Side-chain swaps in a minibinder against a host attachment protein

The target was a host attachment protein from Desulfonatronovibrio, or possibly one domain of it: MRRSFMETIWVLAADNSRARVFETTKRTALEKEIETLVHPAGRQSAQEITDDRPGRSQHPSGGEKRVAFTPTVDPKKYEAQQFARSLAEILNKGASNNKFEKLYIIAPPSLLGMLRSELNAQTQKKVIKELDKNLAQLKMEEIRKHLPEYM

The starting binder was a helical miniprotein of 72 residues: PTEAEKLQMQLAERLVEIEEFLAEPEELTRAELEDMLELLQYIRAKMRKFGDRRNYAFATRLIARVRALLAQ

Here is the predicted structure of the unmutated complex.
């Protein structure tokens, strides 16, 4: 089975609230943005995520009520983990379907760490470079300047 | 090795791969040949900057082969 000359490269540029996936077959330029994800849950307050209903009670003995309980997970960490899982699912599926041969990831360090834990082995083998930067808001041409001269 | 040396080795490997693809030119589309020509011109320019006379000449030969295929 012969490999195609035109190997497809994906670049993920993400921050805590959005991710953009760029695709190219050129080694020196990005060609198009193929995916944009927005994750508005990153703006949710801890109170909106916590199931701390005012009328709810716990009955430890004989009739008294507890109207509140402590949240079991940090809402911002939960949001970031869910976003990372959504991104990893896109990347893992793309790798599984041979949509790309090489992957570059640009994200803040905490998101990179979460992505690493969610990416499967097939996808991880295709990761060429990770940049711990927040470039998700930049134009595609500007993002390209932060990547190696030859991808 | 320096970053420049890593790039030089990477591009030299790419020339070999391109030559392998050109051994079966019937498997290449015109769009692939055009992209290949653009890449070869970039590689040749870098090899001139590196002072790599062997790979400059190699890229030049491959450019000629691709141009001939595009002229068909």
């Amino acid at each position: 089975m012969r490999r195609s000359f035109m190997e497809t490269i994906w670049v993920l540029a993400a921050d805590n609230s959005r991710a953009r996936v760029f695709e190219t077959t050129k080694r020196t330029a990005l060609e198009k943005e193929i995916e944009t994800l927005v994750h508005p849950a990153g703006r949710q307050s801890a109170q909106e995520i916590t199931d701390d209903r005012p009328g709810r009670s716990q009955h430890p003995s004989g009739g008294e009520k507890r109207v509140a309980f402590t949240p079991t997970v940090d809402p911002k960490k939960y949001e970031a983990q869910q976003f990372a899982r959504s991104l990893a699912e896109i990347l893992n599926k793309g790798a599984s379907n041979n949509k790309f041969e090489k992957l570059y990831i640009i994200a803040p360090p905490s998101l990179l760490g979460m992505l690493r834990s969610e990416l499967n082995a097939q996808t991880q083998k295709k990761v060429i470079k990770e940049l711990d930067k927040n470039l998700a808001q930049l134009k595609m041409e500007e993002i390209r300047k932060h990547l190696p001269e030859y991808m | 090795p320096t970053e420049a040396e890593k790039l030089q080795m990477q591009l030299a490997e790419r020339l070999v791969e391109i030559e392998e693809f050109l051994a079966e030119p019937e498997e290449l589309t015109r769009a692939e040949l055009e992209d290949m020509l653009e890449l070869l011109q970039y590689i040749r320019a870098k090899m001139r900057k590196f002072g790599d006379r062997r790979n400059y000449a190699f890229a030049t030969r491959l450019i000629a082969r691709v141009r001939a295929l595009l002229a068909q």

The site lay in three loop segments of the target: the N-terminal stretch around F5 and M6, the polar, basic stretch from T25 to T28, and the C-terminal end around E149 and Y150. The binder's first helix laid L7, Q10 and L11 against target Y150, and R14, I18 and F21 against target F5. Its second helix added M36 and L39 around that phenylalanine and formed salt bridges from D35 and E38 to target K26 and from K46 to target E149.

All structures came from modelling, and the effects on binding were predicted from those models, not measured. Each variant was built on the best design so far, called the baseline. Residues belong to the binder unless marked as the target's.

The first variant combined D35Q and Y42F in the second helix, and the modelled interface improved. Q35 gave up the salt bridge to target K26 but lay against target M6 and T25, hydrogen-bonding to the latter. F42, lacking the tyrosine hydroxyl, lost a hydrogen bond to target E149, while its ring now touched target E149 and Y150 as well as T28. Broader packing may have outweighed the lost polar contacts, though neither swap could be credited alone. Both entered the baseline.

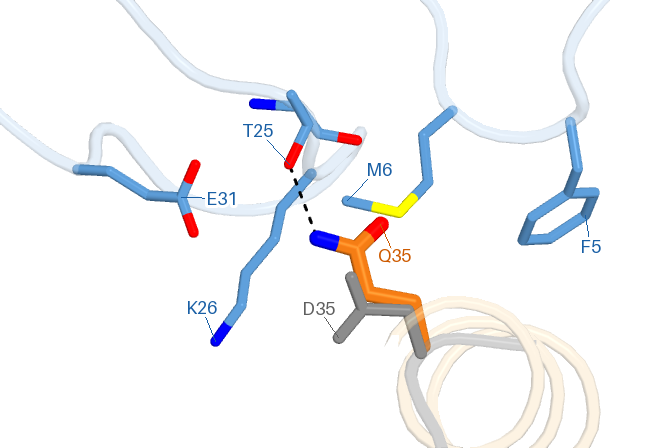
D35Q beside target F5, M6, T25 and K26, with the old side chain in gray, the new one in orange and target residues in blue. Dashes in these pictures mark polar contacts in a single prediction; the discussion ignores those that don't recur across predictions.

E24D, in the loop after the first helix, came with Q35M and K46D in the second, and the modelled interface deteriorated sharply. The binder could not be placed reliably, so only its former contacts offered clues. K46 had paired with target E149, which an aspartate would tend to repel, and methionine lacks the amide with which Q35 had bonded to target T25.

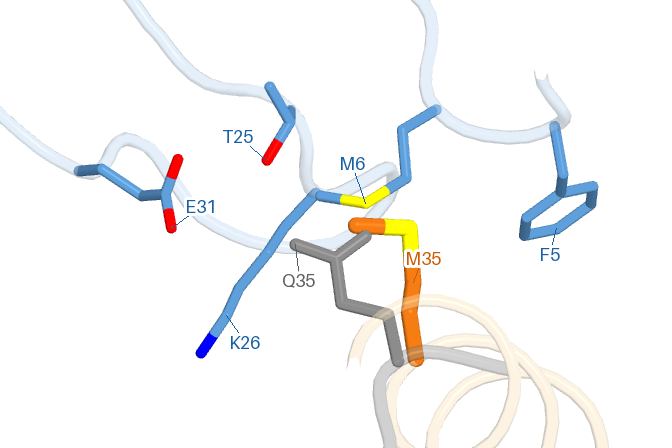
Q35M with target F5, M6, T25 and K26.

Two conservative swaps, I18L in the first helix and E32D in the second, were together expected to reduce affinity. L18 still touched target F5, and D32 touched it too while keeping contact with target M6. Nearby, R14 lost its hydrogen bond to the backbone of target F5. The fit around that residue may have shifted, but the contacts gave no clear explanation.

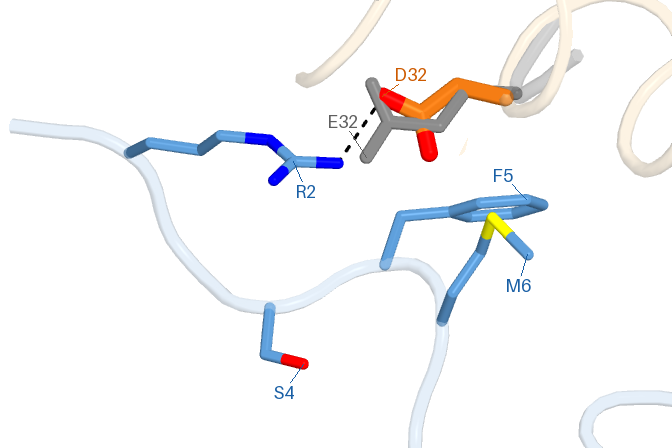
E32D near target R2, S4, F5 and M6.

With E24H and L28V in the loop and A31E in the second helix, predicted affinity was essentially unchanged. H24 dropped the salt bridge to target R2, position 28 stayed clear of the target, and the longer E31 rested on target M6, which alanine had only grazed. The bridge from E17 to target R3 also disappeared. Either these peripheral contacts mattered little or the gains and losses cancelled. The swaps were not kept.

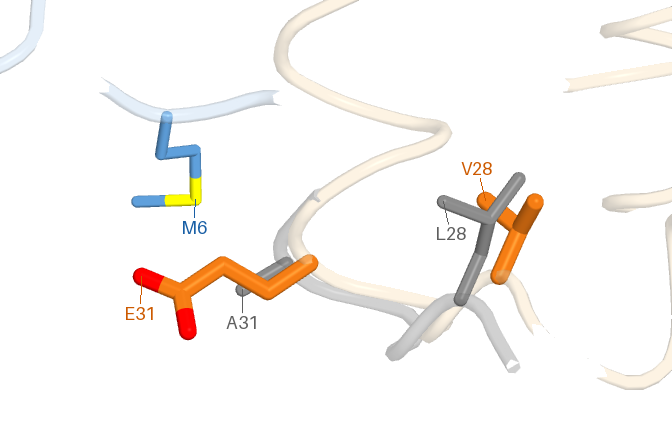
A31E and L28V, shown with target M6.

L7W in the first helix, joined by E24R and E27Y in the loop, was expected to reduce affinity greatly. No dependable binding geometry emerged. L7 had rested on target Y150, where tryptophan may have been too bulky. The loop also lost two acids near target R2 and gained an arginine, a plausible source of repulsion.

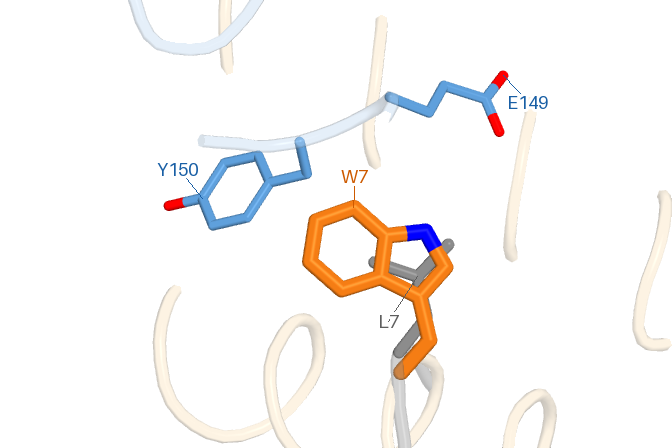
L7W laid onto the earlier design's pose, with target E149 and Y150.

The modelled interface also deteriorated with L7F and K46N, though less severely. F7 kept the contact with target Y150 and extended it to target E149. The short, neutral N46, however, scarcely reached that glutamate, with which lysine had formed a salt bridge. Loss of the ion pair was the likelier cause, although the two swaps were not separated.

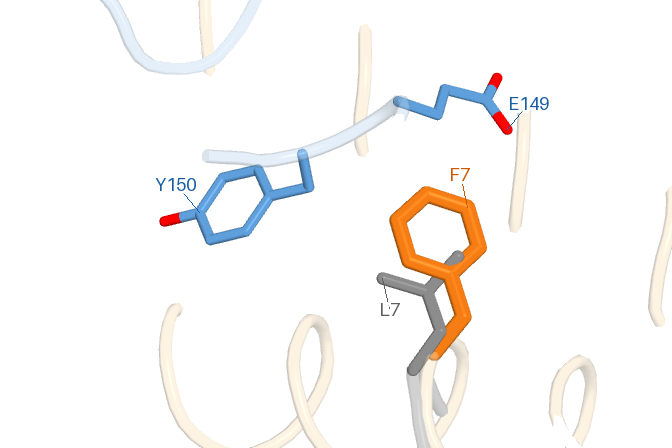
L7F beside target E149 and Y150.

The next variant carried F21Q in the first helix, E24A and E32R. Its modelled interface deteriorated badly, leaving the binder's position uncertain. F21 had spread its ring across target R3, S4 and F5, a surface that glutamine would probably cover poorly. E32 had lain against target M6, and arginine there would bring positive charge toward an already basic N-terminus.

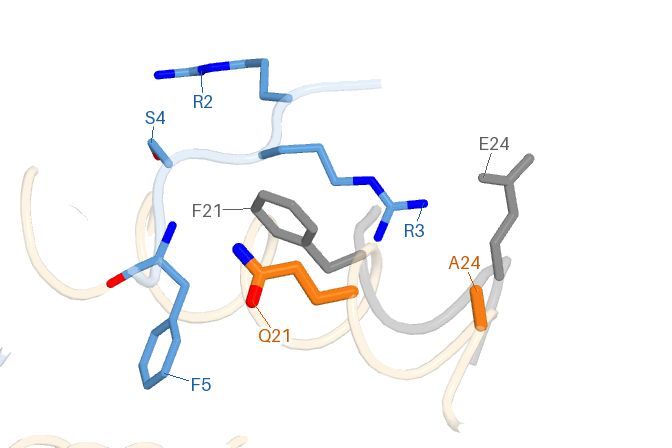
F21Q and E24A with target R2, R3, S4 and F5.

Pairing E17P in the first helix with E32T was expected to reduce affinity steeply, and gave no trustworthy model of the complex. E17 had formed a salt bridge with target R3, but that bridge had vanished once before without net cost. A likelier problem was proline, which lacks the amide hydrogen needed within a helix. The short, branched T32 may also have served target M6 less well than glutamate.

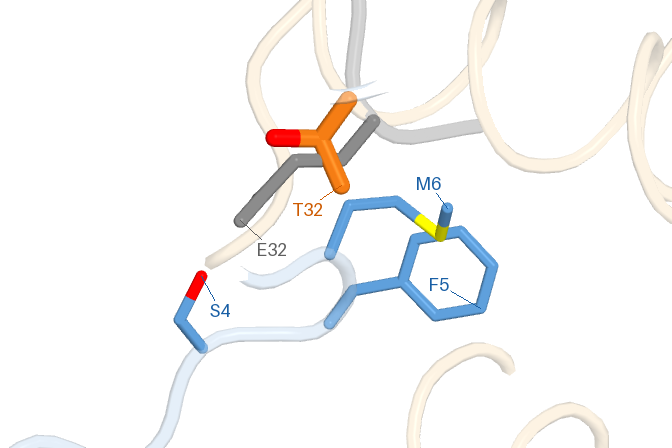
E32T near target S4, F5 and M6.

When E24Y was combined with M36L and E38Q in the second helix, the modelled interface deteriorated severely. The new contacts could not be established. In the baseline, flexible M36 had lain against target F5 and E38 had paired with target K26. Branched leucine may have fitted the ring poorly, and with D35 already replaced, E38Q removed the remaining salt bridge to that lysine.

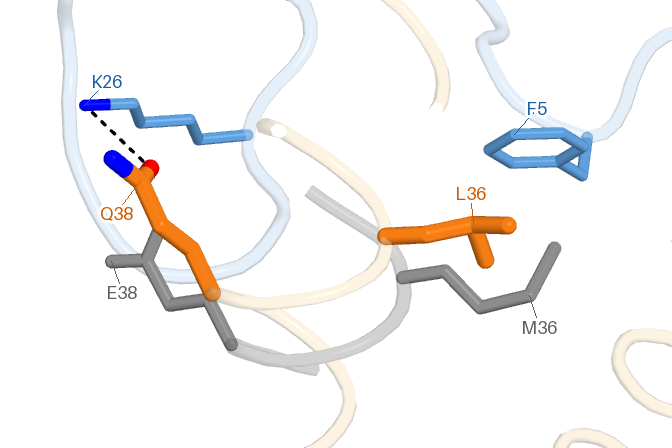
M36L and E38Q with target F5 and K26.

R14I in the first helix, together with A31M and E38V, was expected to reduce affinity markedly. The binder again had no well-defined placement. Despite lying near the like charges of target R3 and R27, R14 had packed against target F5 and hydrogen-bonded to its backbone. Isoleucine offers neither that reach nor a polar tip, and V38 could not pair with target K26. Either loss may have contributed.

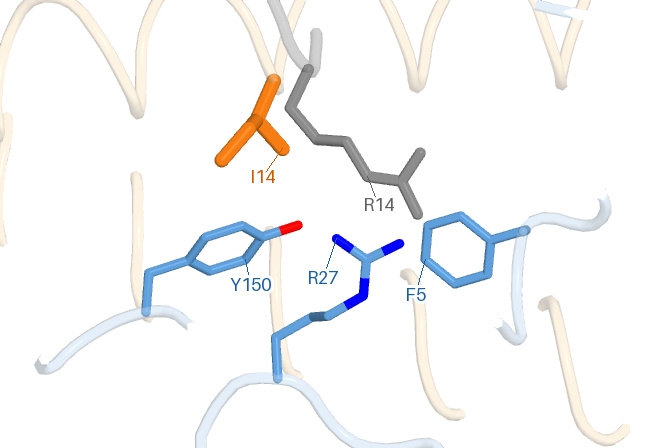
R14I among target F5, R27 and Y150.

A large deterioration of the modelled interface followed Q10R, M36F and F42A, which spanned the first two helices. No reliable arrangement was found, but all three positions had touched one of the site's aromatic rings. Alanine removed the side chain that had covered target T28, E149 and Y150, R10 put a charge where glutamine had met that tyrosine, and F36 may have crowded target F5.

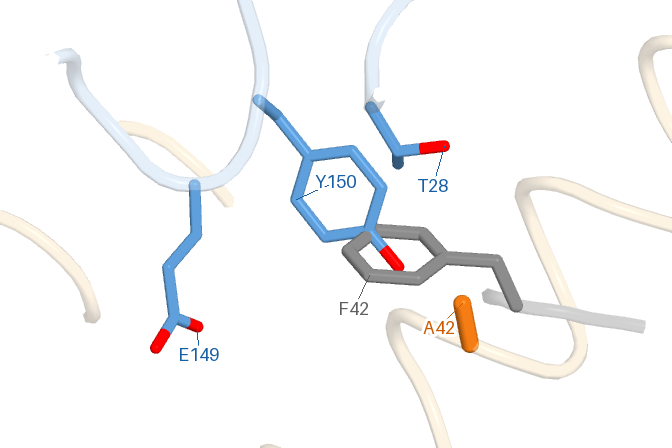
F42A with target T28, E149 and Y150.

Three swaps in the second helix, A31E, M36R and F42L, were likewise expected to reduce affinity greatly, and left the binding mode unresolved. Since A31E had been tolerated earlier, suspicion fell on the other two. Arginine put a charge in place of a nonpolar neighbour of target F5, and leucine lacked the flat face that F42 had presented to target T28, E149 and Y150.

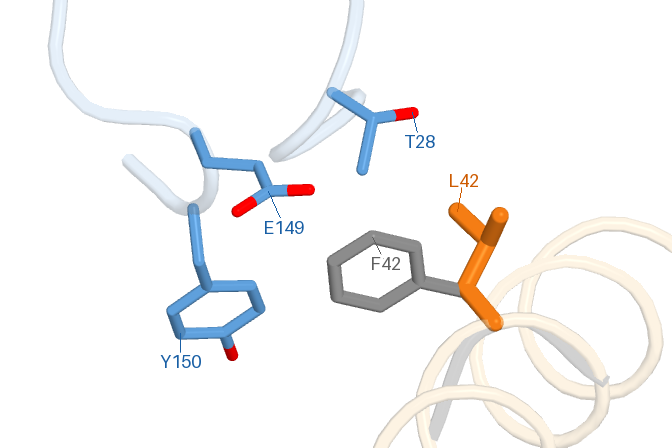
F42L superimposed on the earlier design's pose, with target T28, E149 and Y150.

With L7A and the loop swap E27L, the modelled interface deteriorated so far that no convincing complex remained. E27 had only brushed target R2, whereas L7 had packed against target Y150. Alanine may have been too small to maintain that contact, although an effect of leucine on the loop could not be excluded.

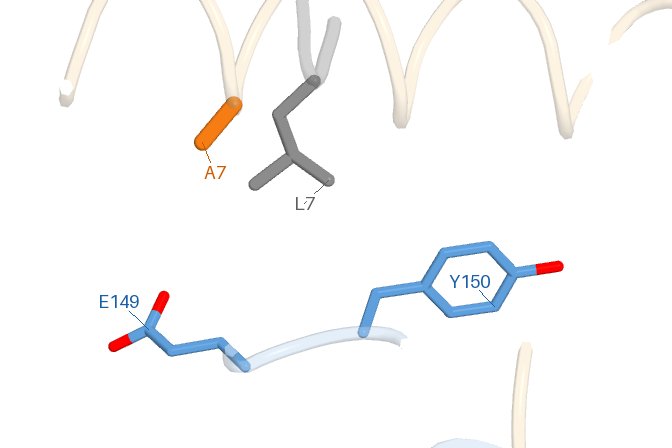
L7A beside target E149 and Y150.

L28V and A31E were tried again, now with L39D in the second helix, and the modelled interface improved greatly. L39 had made nonpolar contacts with target F5 and Y150. D39 left the first but stayed against the second and hydrogen-bonded to it, as a carboxylate readily does with tyrosine. E31 rested on target M6, and V28 made no lasting contact.

The surrounding hydrogen bonds were rearranged. Q10 gained one to the backbone of target Y150 and E32 one to the backbone of target F5, while those from R14 to target F5 and from Q35 to target T25 were lost. Because its two companions had earlier appeared in a neutral variant, L39D was the probable source of the gain, though it was never tried alone. All three swaps passed into the baseline.

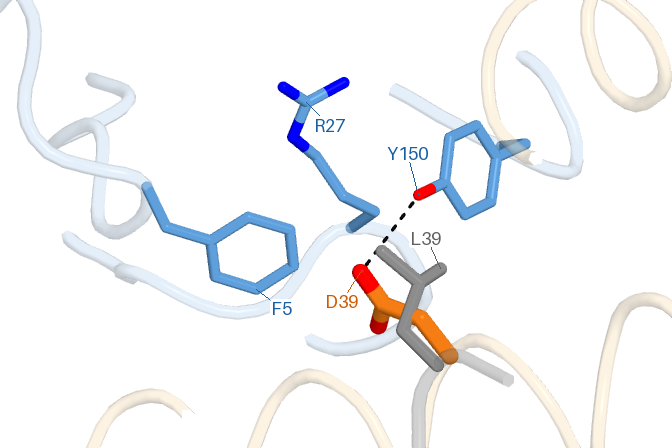
L39D among target F5, R27 and Y150.

On this new baseline, E31A with D39E was expected to reduce affinity. A31 lost most of the contact with target M6. E39 still hydrogen-bonded to target Y150 and now touched target F5, but neither it nor R14 packed against the tyrosine any longer, and Q10 lost its backbone bond there. With the charge unchanged, the extra methylene may have disturbed the spacing.

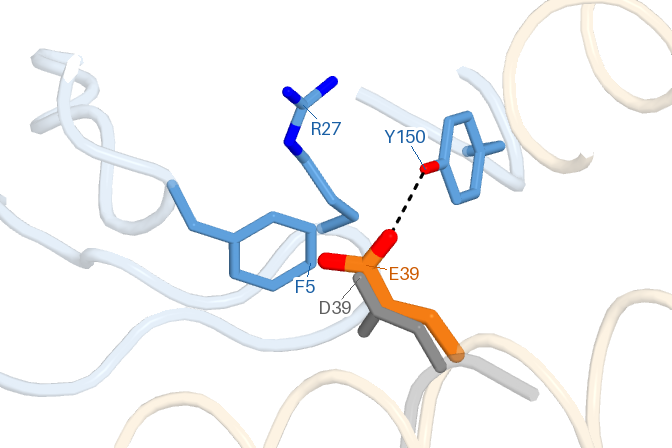
D39E with target F5, R27 and Y150.

Combining E31A instead with Q8H in the first helix left the modelled interface about as good as before. Position 8 made no stable contact with either side chain, and A31 again only grazed target M6. The packing of E31 therefore seemed dispensable, which pointed to D39E as the liability in the preceding variant. The baseline was retained.

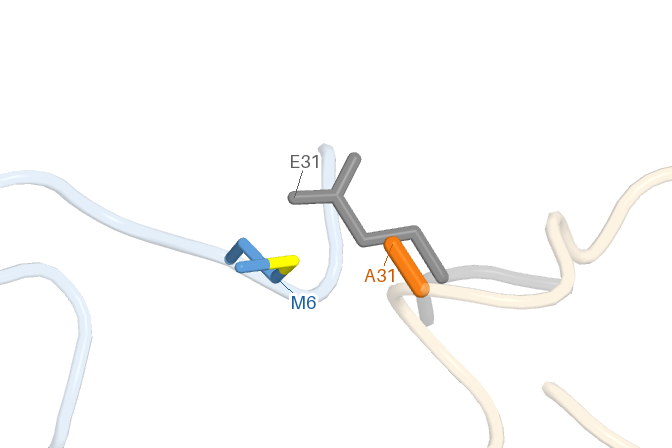
E31A beside target M6.

The modelled interface deteriorated when D39E was paired with R53A in the third helix. Position 53 did not engage the target before or after. E39 once more kept the hydrogen bond to target Y150 without packing against it, and this time E32 lost its bond to the backbone of target F5. A new bond from Q35 to the backbone of target T25 apparently did not compensate.

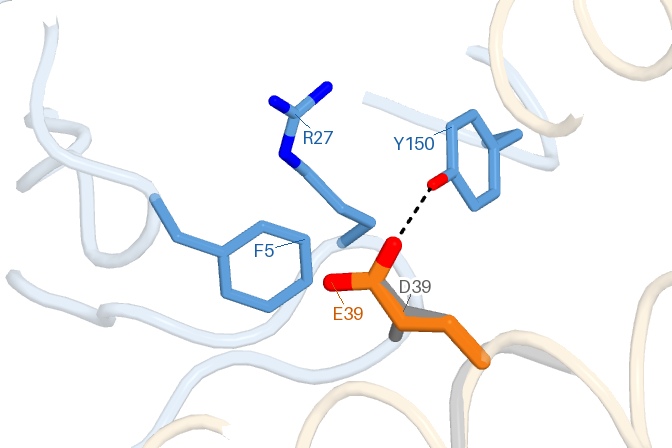
D39E near target F5, R27 and Y150.

R14Y and I18V in the first helix, with F42L in the second, were expected to reduce affinity substantially. In the baseline, R14 had both packed against target Y150 and hydrogen-bonded to it, whereas Y14 touched only target F5 and R27. V18 still met target F5, but L42 let go of target T28 and E149 and hardly reached target Y150. D39 lost its hydrogen bond to that tyrosine too. This broad retreat from one residue probably outweighed a new salt bridge between E17 and target R27.

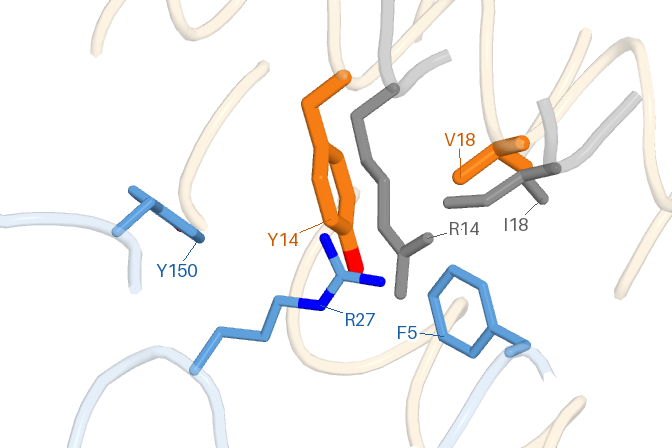
R14Y and I18V with target F5, R27 and Y150.

With D39E, F42Y and A45D, all in the second helix, the modelled interface deteriorated. Y42 kept the ring's packing and regained the hydrogen bond to target E149, while D45 found no steady partner. E39 again bonded to target Y150 without lying against it, and E32 lost its bond to the backbone of target F5. All three variants containing E39 had lost that tyrosine packing and fared worse, suggesting that side-chain length mattered here.

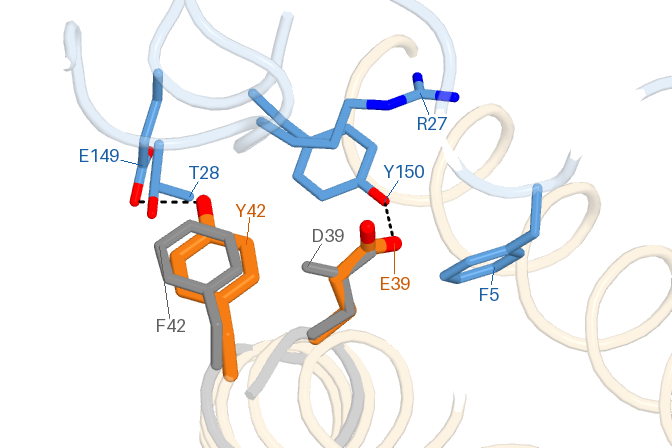
F42Y and D39E with target F5, R27, T28, E149 and Y150.

The best design overall carried L28V, A31E, D35Q, L39D and Y42F, which together were expected to enhance affinity greatly over the start, and its interface was modelled with confidence: PTEAEKLQMQLAERLVEIEEFLAEPEEVTREELEQMLEDLQFIRAKMRKFGDRRNYAFATRLIARVRALLAQ

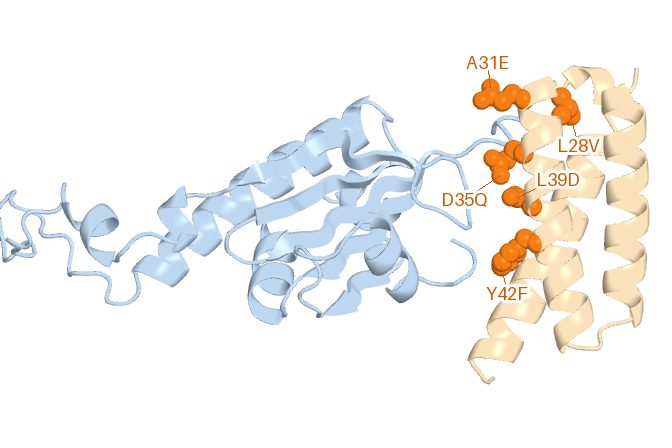
The whole final complex, with the target in pale blue, the binder in pale orange and the side chains that differ from the start as orange spheres.

The predictions favored a binder that enclosed both target F5 and target Y150. Around the phenylalanine, they favored nonpolar I18, F21 and M36, with E32 bonding to its backbone and Q35 packing alongside. Around the tyrosine, they favored a mixed setting: L11 and aromatic F42 for packing, Q10 and R14 for hydrogen bonds, and at position 39 a short aspartate that did both. At the edges, L7 lay against target E149, and E38 and K46 complemented the charges of target K26 and E149.

The predictions disfavored variants that lengthened D39, removed the ring at 21 or 42, resized L7, replaced R14, E32 or M36, removed the charge at 38 or 46, or put proline in the first helix. Positions 8, 28 and 31 appeared more permissive. Because the swaps always came in groups, each preference remained an inference, with aspartate over glutamate at position 39 among the best supported.